Side-chain replacements in a minibinder against a DUF3144 protein

The target was a DUF3144 domain-containing protein from Nitrososphaerota.

Target sequence: MNKEISDFIKNHIEMLVSQTKAYQPFIKTAFPAMNMADACMNLIAANAFSVFLSQYAMRMLSPTESDYMEFGTLIAQYVNKINEIFPK

Starting binder sequence: SVKEVIEALKKLKNDSLEKLANAKTLEEVRKVIEDFEETKDELFDELYDELKKEGLDPEPALLFLSPQFTFPVYIAVPEKLREVIERLARENS

Predicted starting complex, target first:
């Protein structure tokens, strides 16, 4: 994955992570049976995935299999951080 | 209103998917993407403002809503690029 794209996605995810406590009332109402950290991580991942695809689309590029795997690895780096914000 | 902006975003999504399906050149694909990005940004700014007017926190609402309108378009782009590139290669062989 291009470093410029990777850095943009990291910055975007870090912004979303910084706002996670604002999502708590919505998650409790919409997904009351779901673990808070898991629901938050899924919402962040879905949003970040759309951003990942937009970065490639804007450059007229298609992500490779390696690019998808690198994105998944990047997302996974934030799981522990979210679990610390919303312990089980 | 929030409802009017959501309907505009839904229309933008559907129109962009139709334009992608009909695109025959890389330049046409680029234009669809550029027009989608510009209009989407305008509509999300409007959505932000309309949510605030209704007393809602825009940040969680946009986190949930934005992929619903963007993901279908962005996931279609790689497939369309492959289709156009392969067609042009056959026409030039």
């Amino acid at each position: 994955m291009n470093k410029e794209i990777s850095d943009f996605i990291k910055n975007h995810i870090e912004m979303l992570v910084s706002q996670t406590k604002a999502y708590q009332p919505f998650i409790k109402t919409a997904f009351p049976a779901m673990n808070m950290a898991d629901a938050c991580m899924n919402l962040i991942a879905a949003n970040a995935f759309s951003v990942f695809l937009s970065q490639y689309a804007m450059r007229m590029l298609s992500p490779t299999e390696s690019d998808y795997m690198e994105f998944g690895t990047l997302i996974a780096q934030y799981v522990n951080k979210i679990n610390e914000i919303f312990p089980k | 209103s929030v409802k009017e902006v959501i309907e505009a975003l839904k229309k933008l999504k559907n129109d962009s998917l139709e334009k992608l399906a009909n695109a025959k050149t890389l330049e046409e694909v680029r234009k669809v993407i550029e027009d989608f990005e510009e209009t989407k940004d305008e509509l999300f700014d409007e959505l932000y403002d309309e949510l605030k007017k209704e007393g809602l926190d825009p940040e969680p609402a946009l986190l949930f809503l934005s992929p619903q309108f963007t993901f279908p378009v962005y996931i279609a782009v790689p497939e369309k690029l492959r289709e156009v590139i392969e067609r042009l290669a056959r026409e030039n062989s």

All structures and changes in binding described here were predicted by a computational model, and none was measured.

1. I33F, in helix 2 of the binder, made the modelled interaction weaker than that of the starting design, which served as the first baseline. Ile33 had rested against the target's Ala57. Phenylalanine kept the position hydrophobic while changing its size and shape, but the variant could not be placed reliably on the target, so no new contacts were available to explain the loss.

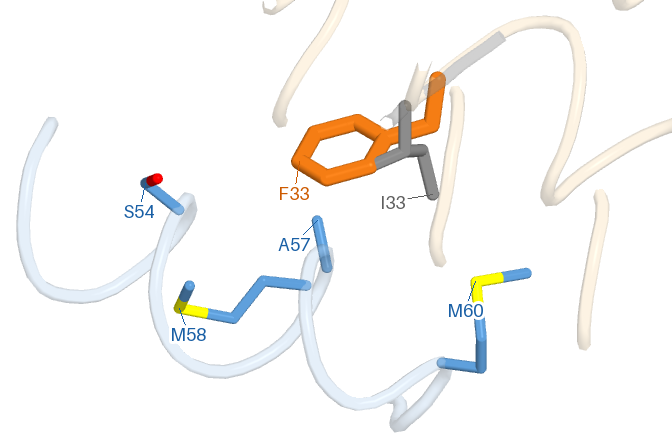
I33F near target Ser54, Ala57, Met58 and Met60, with the old side chain in gray, the new one in orange and target residues in blue. In every panel, a dashed line is a polar contact in that particular model; the discussion ignores those that don't recur across predictions.

2. I33D and S66N together scored below the baseline. The first put a charge where isoleucine had met the methyl group of target Ala57, and the second lengthened a helix 3 side chain that had hydrogen-bonded to target Asn47. Either burying a carboxylate or disturbing that bond could have been costly, but the predicted complex was uncertain and the two effects could not be separated.

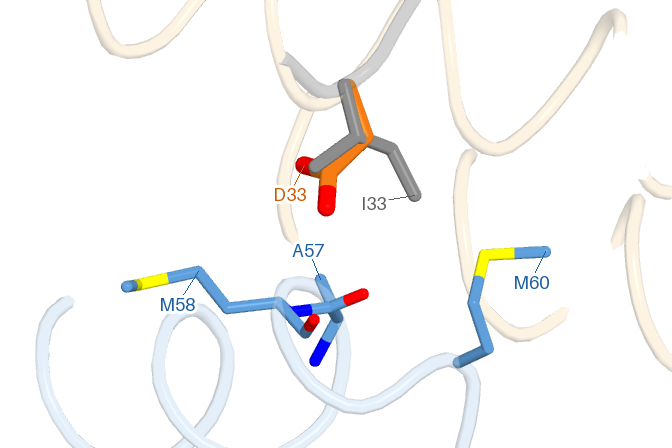
I33D near target Ala57, Met58 and Met60, with the variant laid onto the baseline's pose.

3. I33V was predicted to be deleterious. Valine retains the branching of isoleucine but is a carbon shorter, so it may have reached target Ala57 less well. That remained an inference, since the model gave no dependable binding geometry. The starting design stayed as the baseline.

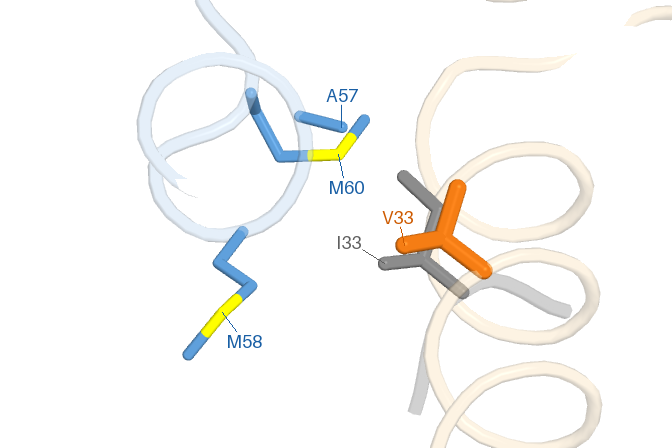
I33V beside target Ala57, Met58 and Met60.

4. With F64Y, in helix 3, the modelled interaction got stronger. Phe64 had contacted target Phe26, whereas Tyr64 kept that contact and also lay against target Phe31 and Leu43. No hydrogen bond appeared for the added hydroxyl, so the benefit probably came from a fuller fit of the ring against this hydrophobic patch. Y64 was carried forward in the new baseline.

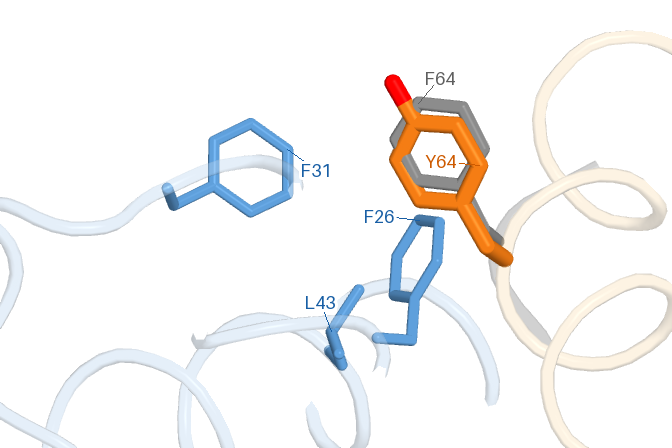
F64Y among target Phe26, Phe31 and Leu43.

5. P60L and P67Y, both in helix 3, scored far below the baseline. In that baseline, binder Pro60 lay against target Phe26 and binder Pro67 against target Asn47. Proline offers a compact nonpolar ring and constrains the backbone, so the larger replacements may have altered both the fit and the shape of the helix. The variant's position on the target was unresolved, and this pairing alone could not apportion the loss.

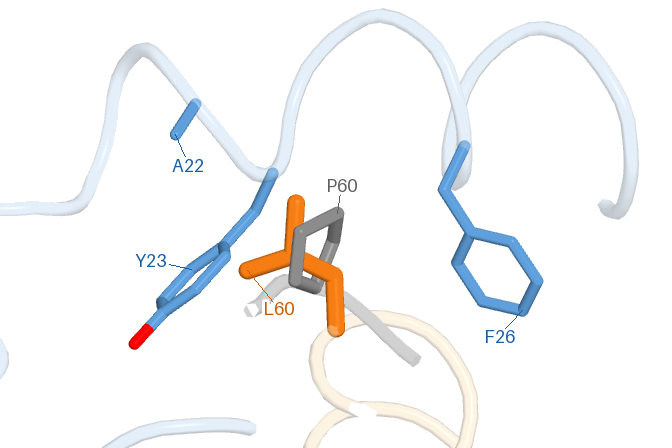
P60L next to target Ala22, Tyr23 and Phe26.

6. Combining R30I in helix 2 with V77L in helix 3 made the modelled interaction much weaker. Arg30 had leaned on target Met60, and Val77 on target Ala57. Isoleucine lacks the long, flexible stem with which arginine can lie along a methionine, while leucine needs more room than valine. Either could have mattered, but there was no trustworthy structure to decide between them.

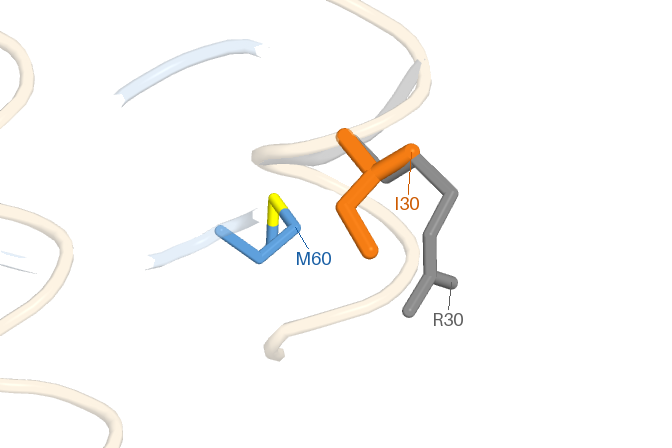
R30I and target Met60, with the variant superimposed on the baseline's pose.

7. I33L was predicted to be strongly deleterious. Leucine matches isoleucine in size and is similarly hydrophobic, which suggested that the position of the branch mattered near target Ala57. The model did not settle on a bound arrangement, so the new side chain's contacts were unknown.

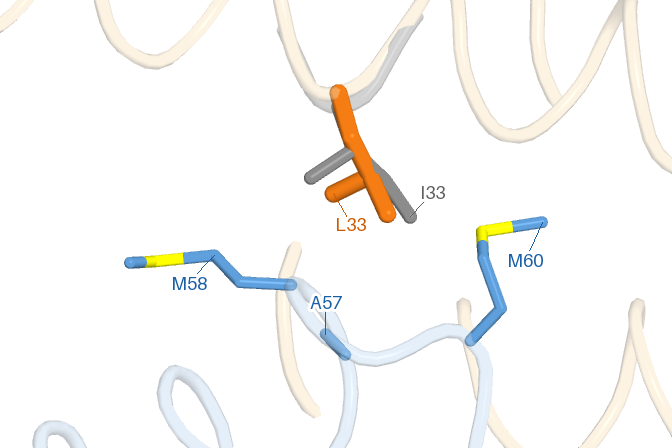
I33L alongside target Ala57, Met58 and Met60.

8. The helix 3 replacement L81I scored far below the baseline. Leu81 had nestled against Met60 and Leu61 in a target loop. Isoleucine branches closer to the backbone, which may have spoiled that fit or suited the helix less well, although the variant's placement was too uncertain to show either.

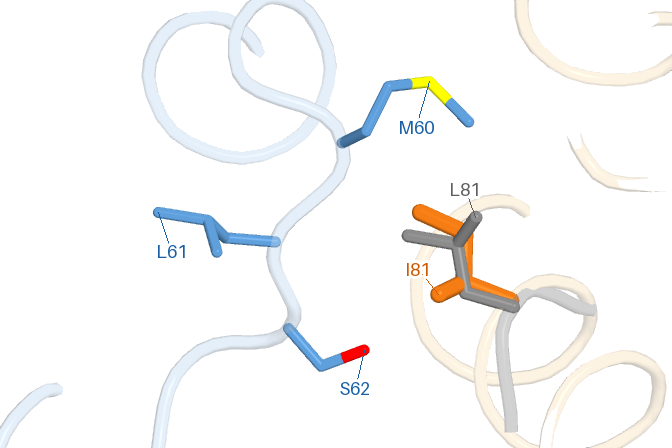
L81I by target Met60, Leu61 and Ser62.

9. L26V, in helix 2, greatly weakened the modelled interaction. Leu26 had been among the binder side chains gathered around target Met60. Valine is shorter and less favorable in a helix, so it may have changed how this part of the binder sat against the loop. No reliable complex emerged to test that idea.

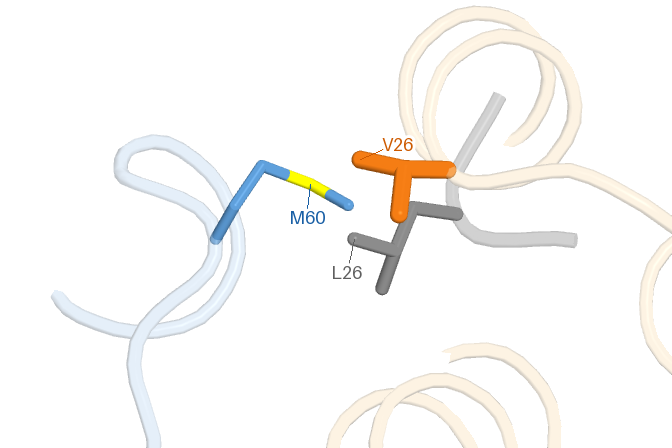
L26V and target Met60.

10. P78K, in helix 3, was predicted to be deleterious. Pro78 had contacted target Ser62 and Pro63, with a hydrogen bond from its backbone to Ser62. Lys78 kept only the contact with Pro63, while elsewhere binder Tyr74 gained one with target Ser50. The long, charged side chain apparently suited this loop less well, and losing Ser62 was a plausible cause.

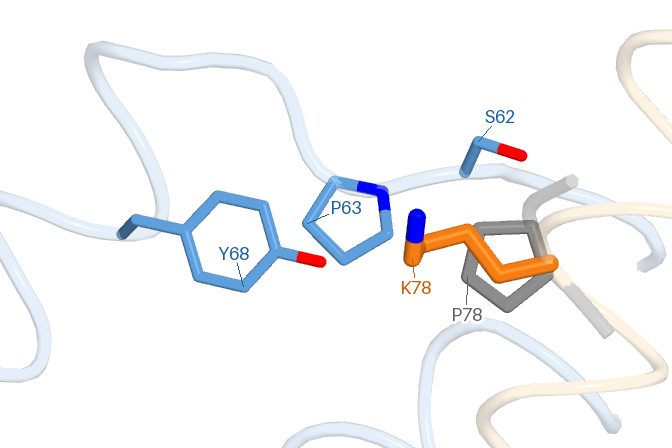
P78K near target Ser62, Pro63 and Tyr68.

11. With T70I, in helix 3, the modelled interaction became much weaker. The hydroxyl of Thr70 had formed a hydrogen bond with target Ser50, which an isoleucine side chain cannot do. Replacing a polar partner with extra hydrocarbon was a likely source of the penalty, though the variant could not be positioned with confidence.

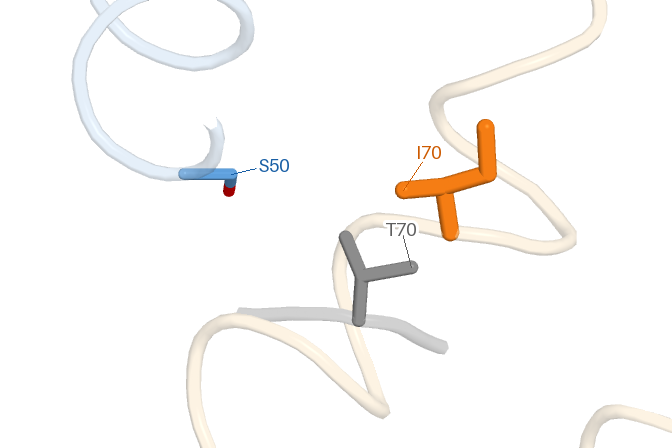
T70I opposite target Ser50.

12. V29A and E37D, both in helix 2, scored below the baseline. Ala29 only grazed target Met60, where valine had made proper contact, while Asp37 still met target Met58 as glutamate had. Elsewhere, binder Leu26 lost target Met60, and binder Pro78 lost both its backbone hydrogen bond to target Ser62 and its contact with target Pro63. The hold on the whole loop seemed to loosen, but neither replacement was tested alone.

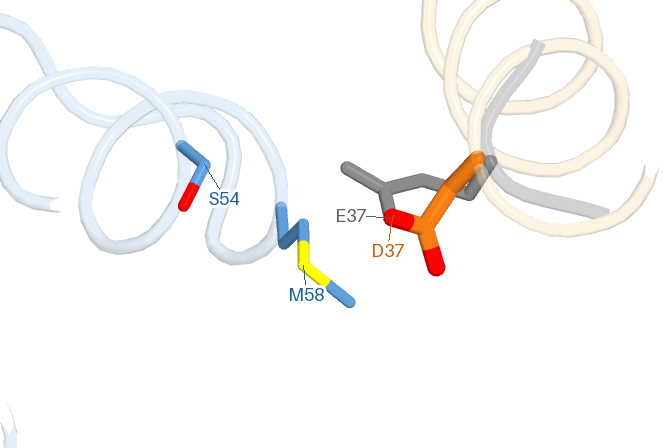
E37D with target Ser54 and Met58.

13. L26W was predicted to be highly deleterious. It put a broad, rigid indole where leucine had touched target Met60, and the resulting binding geometry was unreliable. Since the smaller valine had also fared badly, the position appeared to favor the size and shape of leucine over hydrophobicity as such.

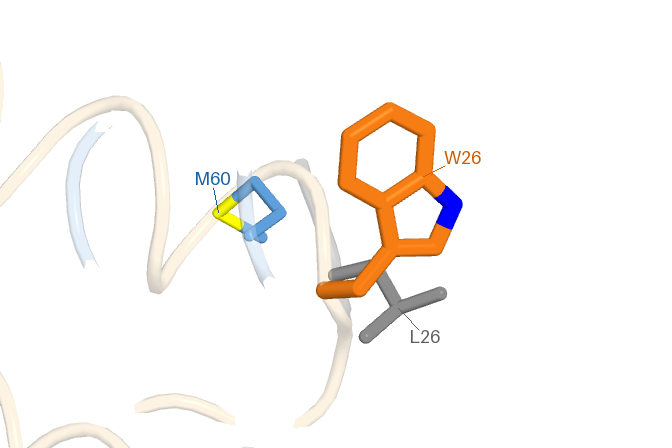
L26W near target Met60, with the variant overlaid on the baseline's pose.

14. P60M on its own scored far below the baseline. A flexible chain took the place of the binder proline that had lain against the ring of target Phe26, and the model found no convincing arrangement for the complex. Together with the earlier variant containing P60L, this suggested a need for proline's compact shape or backbone constraint, without clearing P67Y of a share in that earlier loss.

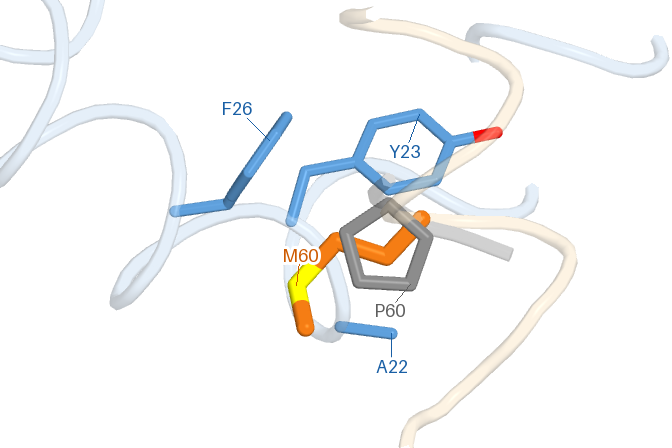
P60M beside target Ala22, Tyr23 and Phe26.

15. Y74A, in helix 3, left the modelled interaction much weaker. Tyr74 had covered Leu53 and Ser54 on a target helix, a surface that alanine's methyl group could hardly span. Lost packing was the simplest reading, although the variant's own contacts could not be established. The baseline still differed from the start only by F64Y.

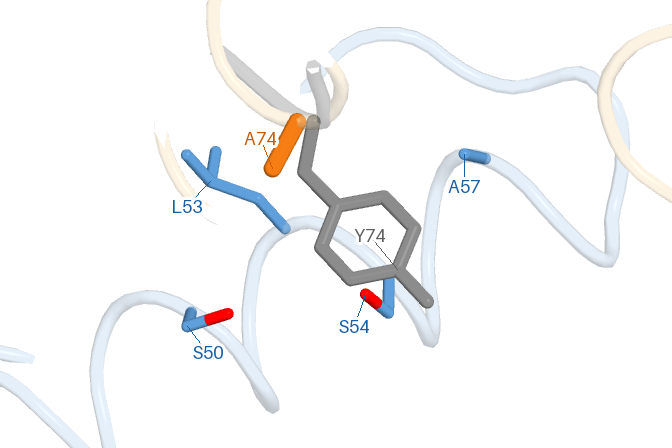
Y74A facing target Ser50, Leu53, Ser54 and Ala57.

16. F71T, in helix 3, was predicted to be strongly beneficial. Phe71 had contacted target Phe49 and Leu53. Thr71 gave up Leu53 but kept Phe49, and it hydrogen-bonded to target Ser50 through both its side chain and its backbone. Binder Ile75 also came into contact with Phe49. Threonine probably suited this mixed surface because it offered a hydroxyl for the serine and a methyl group for the aromatic ring, and its smaller size may have let the helices sit closer. The replacement joined F64Y in the baseline.

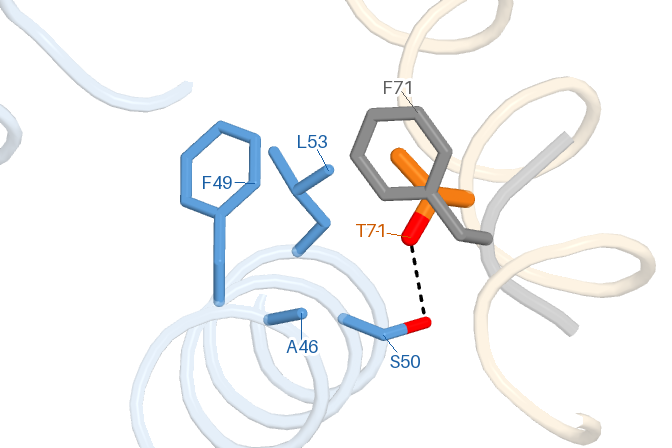
F71T among target Ala46, Phe49, Ser50 and Leu53.

17. I33F together with P78T scored above the baseline. Phe33 kept the contact with target Ala57 and added Met58. Thr78 retained the contacts with target Ser62 and Pro63, including the backbone hydrogen bond to Ser62, and also reached Ala57. Nearby, binder Arg82 came to lie against Ser62, hydrogen-bonding to it and to the backbone of Pro63. In exchange, binder Leu26 and Glu37 lost their respective contacts with target Met60 and Met58, and binder Ser66 lost its hydrogen bond to target Asn47. Closer engagement of the loop may have outweighed those losses. I33F alone had been unfavorable in the starting design, but the baseline had changed since then and P78T was never tried alone, so neither could be given the credit. Both were kept.

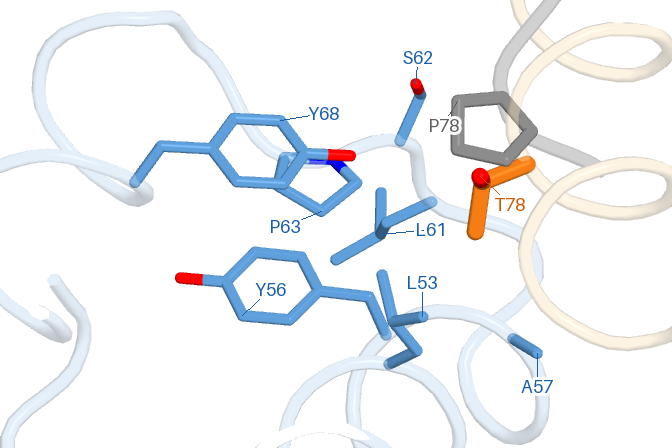
P78T with target Leu53, Tyr56, Ala57, Leu61, Ser62, Pro63 and Tyr68.

The best design overall carried I33F, F64Y, F71T and P78T. It scored far above the start, and its interface was predicted with confidence.

Final binder sequence: SVKEVIEALKKLKNDSLEKLANAKTLEEVRKVFEDFEETKDELFDELYDELKKEGLDPEPALLYLSPQFTTPVYIAVTEKLREVIERLARENS

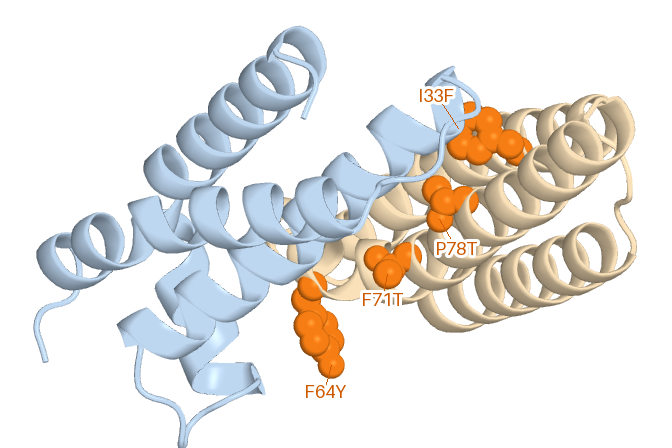
The whole final complex, with the target in pale blue, the binder in pale orange and the side chains that differ from the start as orange spheres.

The predictions favored a binder whose helix 3 carried most of the interface. Toward one end, that meant proline at position 60 against target Tyr23 and Phe26, leucine at 63 against target Leu16, Tyr23, Leu43 and Asn47, and tyrosine at 64 against target Phe26, Phe31 and Leu43. In the middle, target Ser50 was best served by small hydroxyl-bearing side chains, the binder's Thr70 and Thr71, with the large ring of binder Tyr74 covering the adjoining surface.

Around target Ala57 and the loop from Met60 to Pro63, the favored arrangement paired binder Phe33 with Thr78, alongside leucine at 81 and a hydrogen-bonding arginine at 82. Binder Val29 and Arg30 lay against target Met60, though they, like binder Pro67 and Val77, were replaced only in pairs, so their individual importance remained uncertain.

The predictions argued against replacing binder Pro60, putting a nonpolar isoleucine at 70, trimming away the ring at 74 or placing lysine at 78. They also disfavored valine or tryptophan at 26, even though Leu26 no longer contacted the target in the final model. Seemingly conservative replacements called for caution too, since I33V, I33L and L81I each weakened the modelled interaction.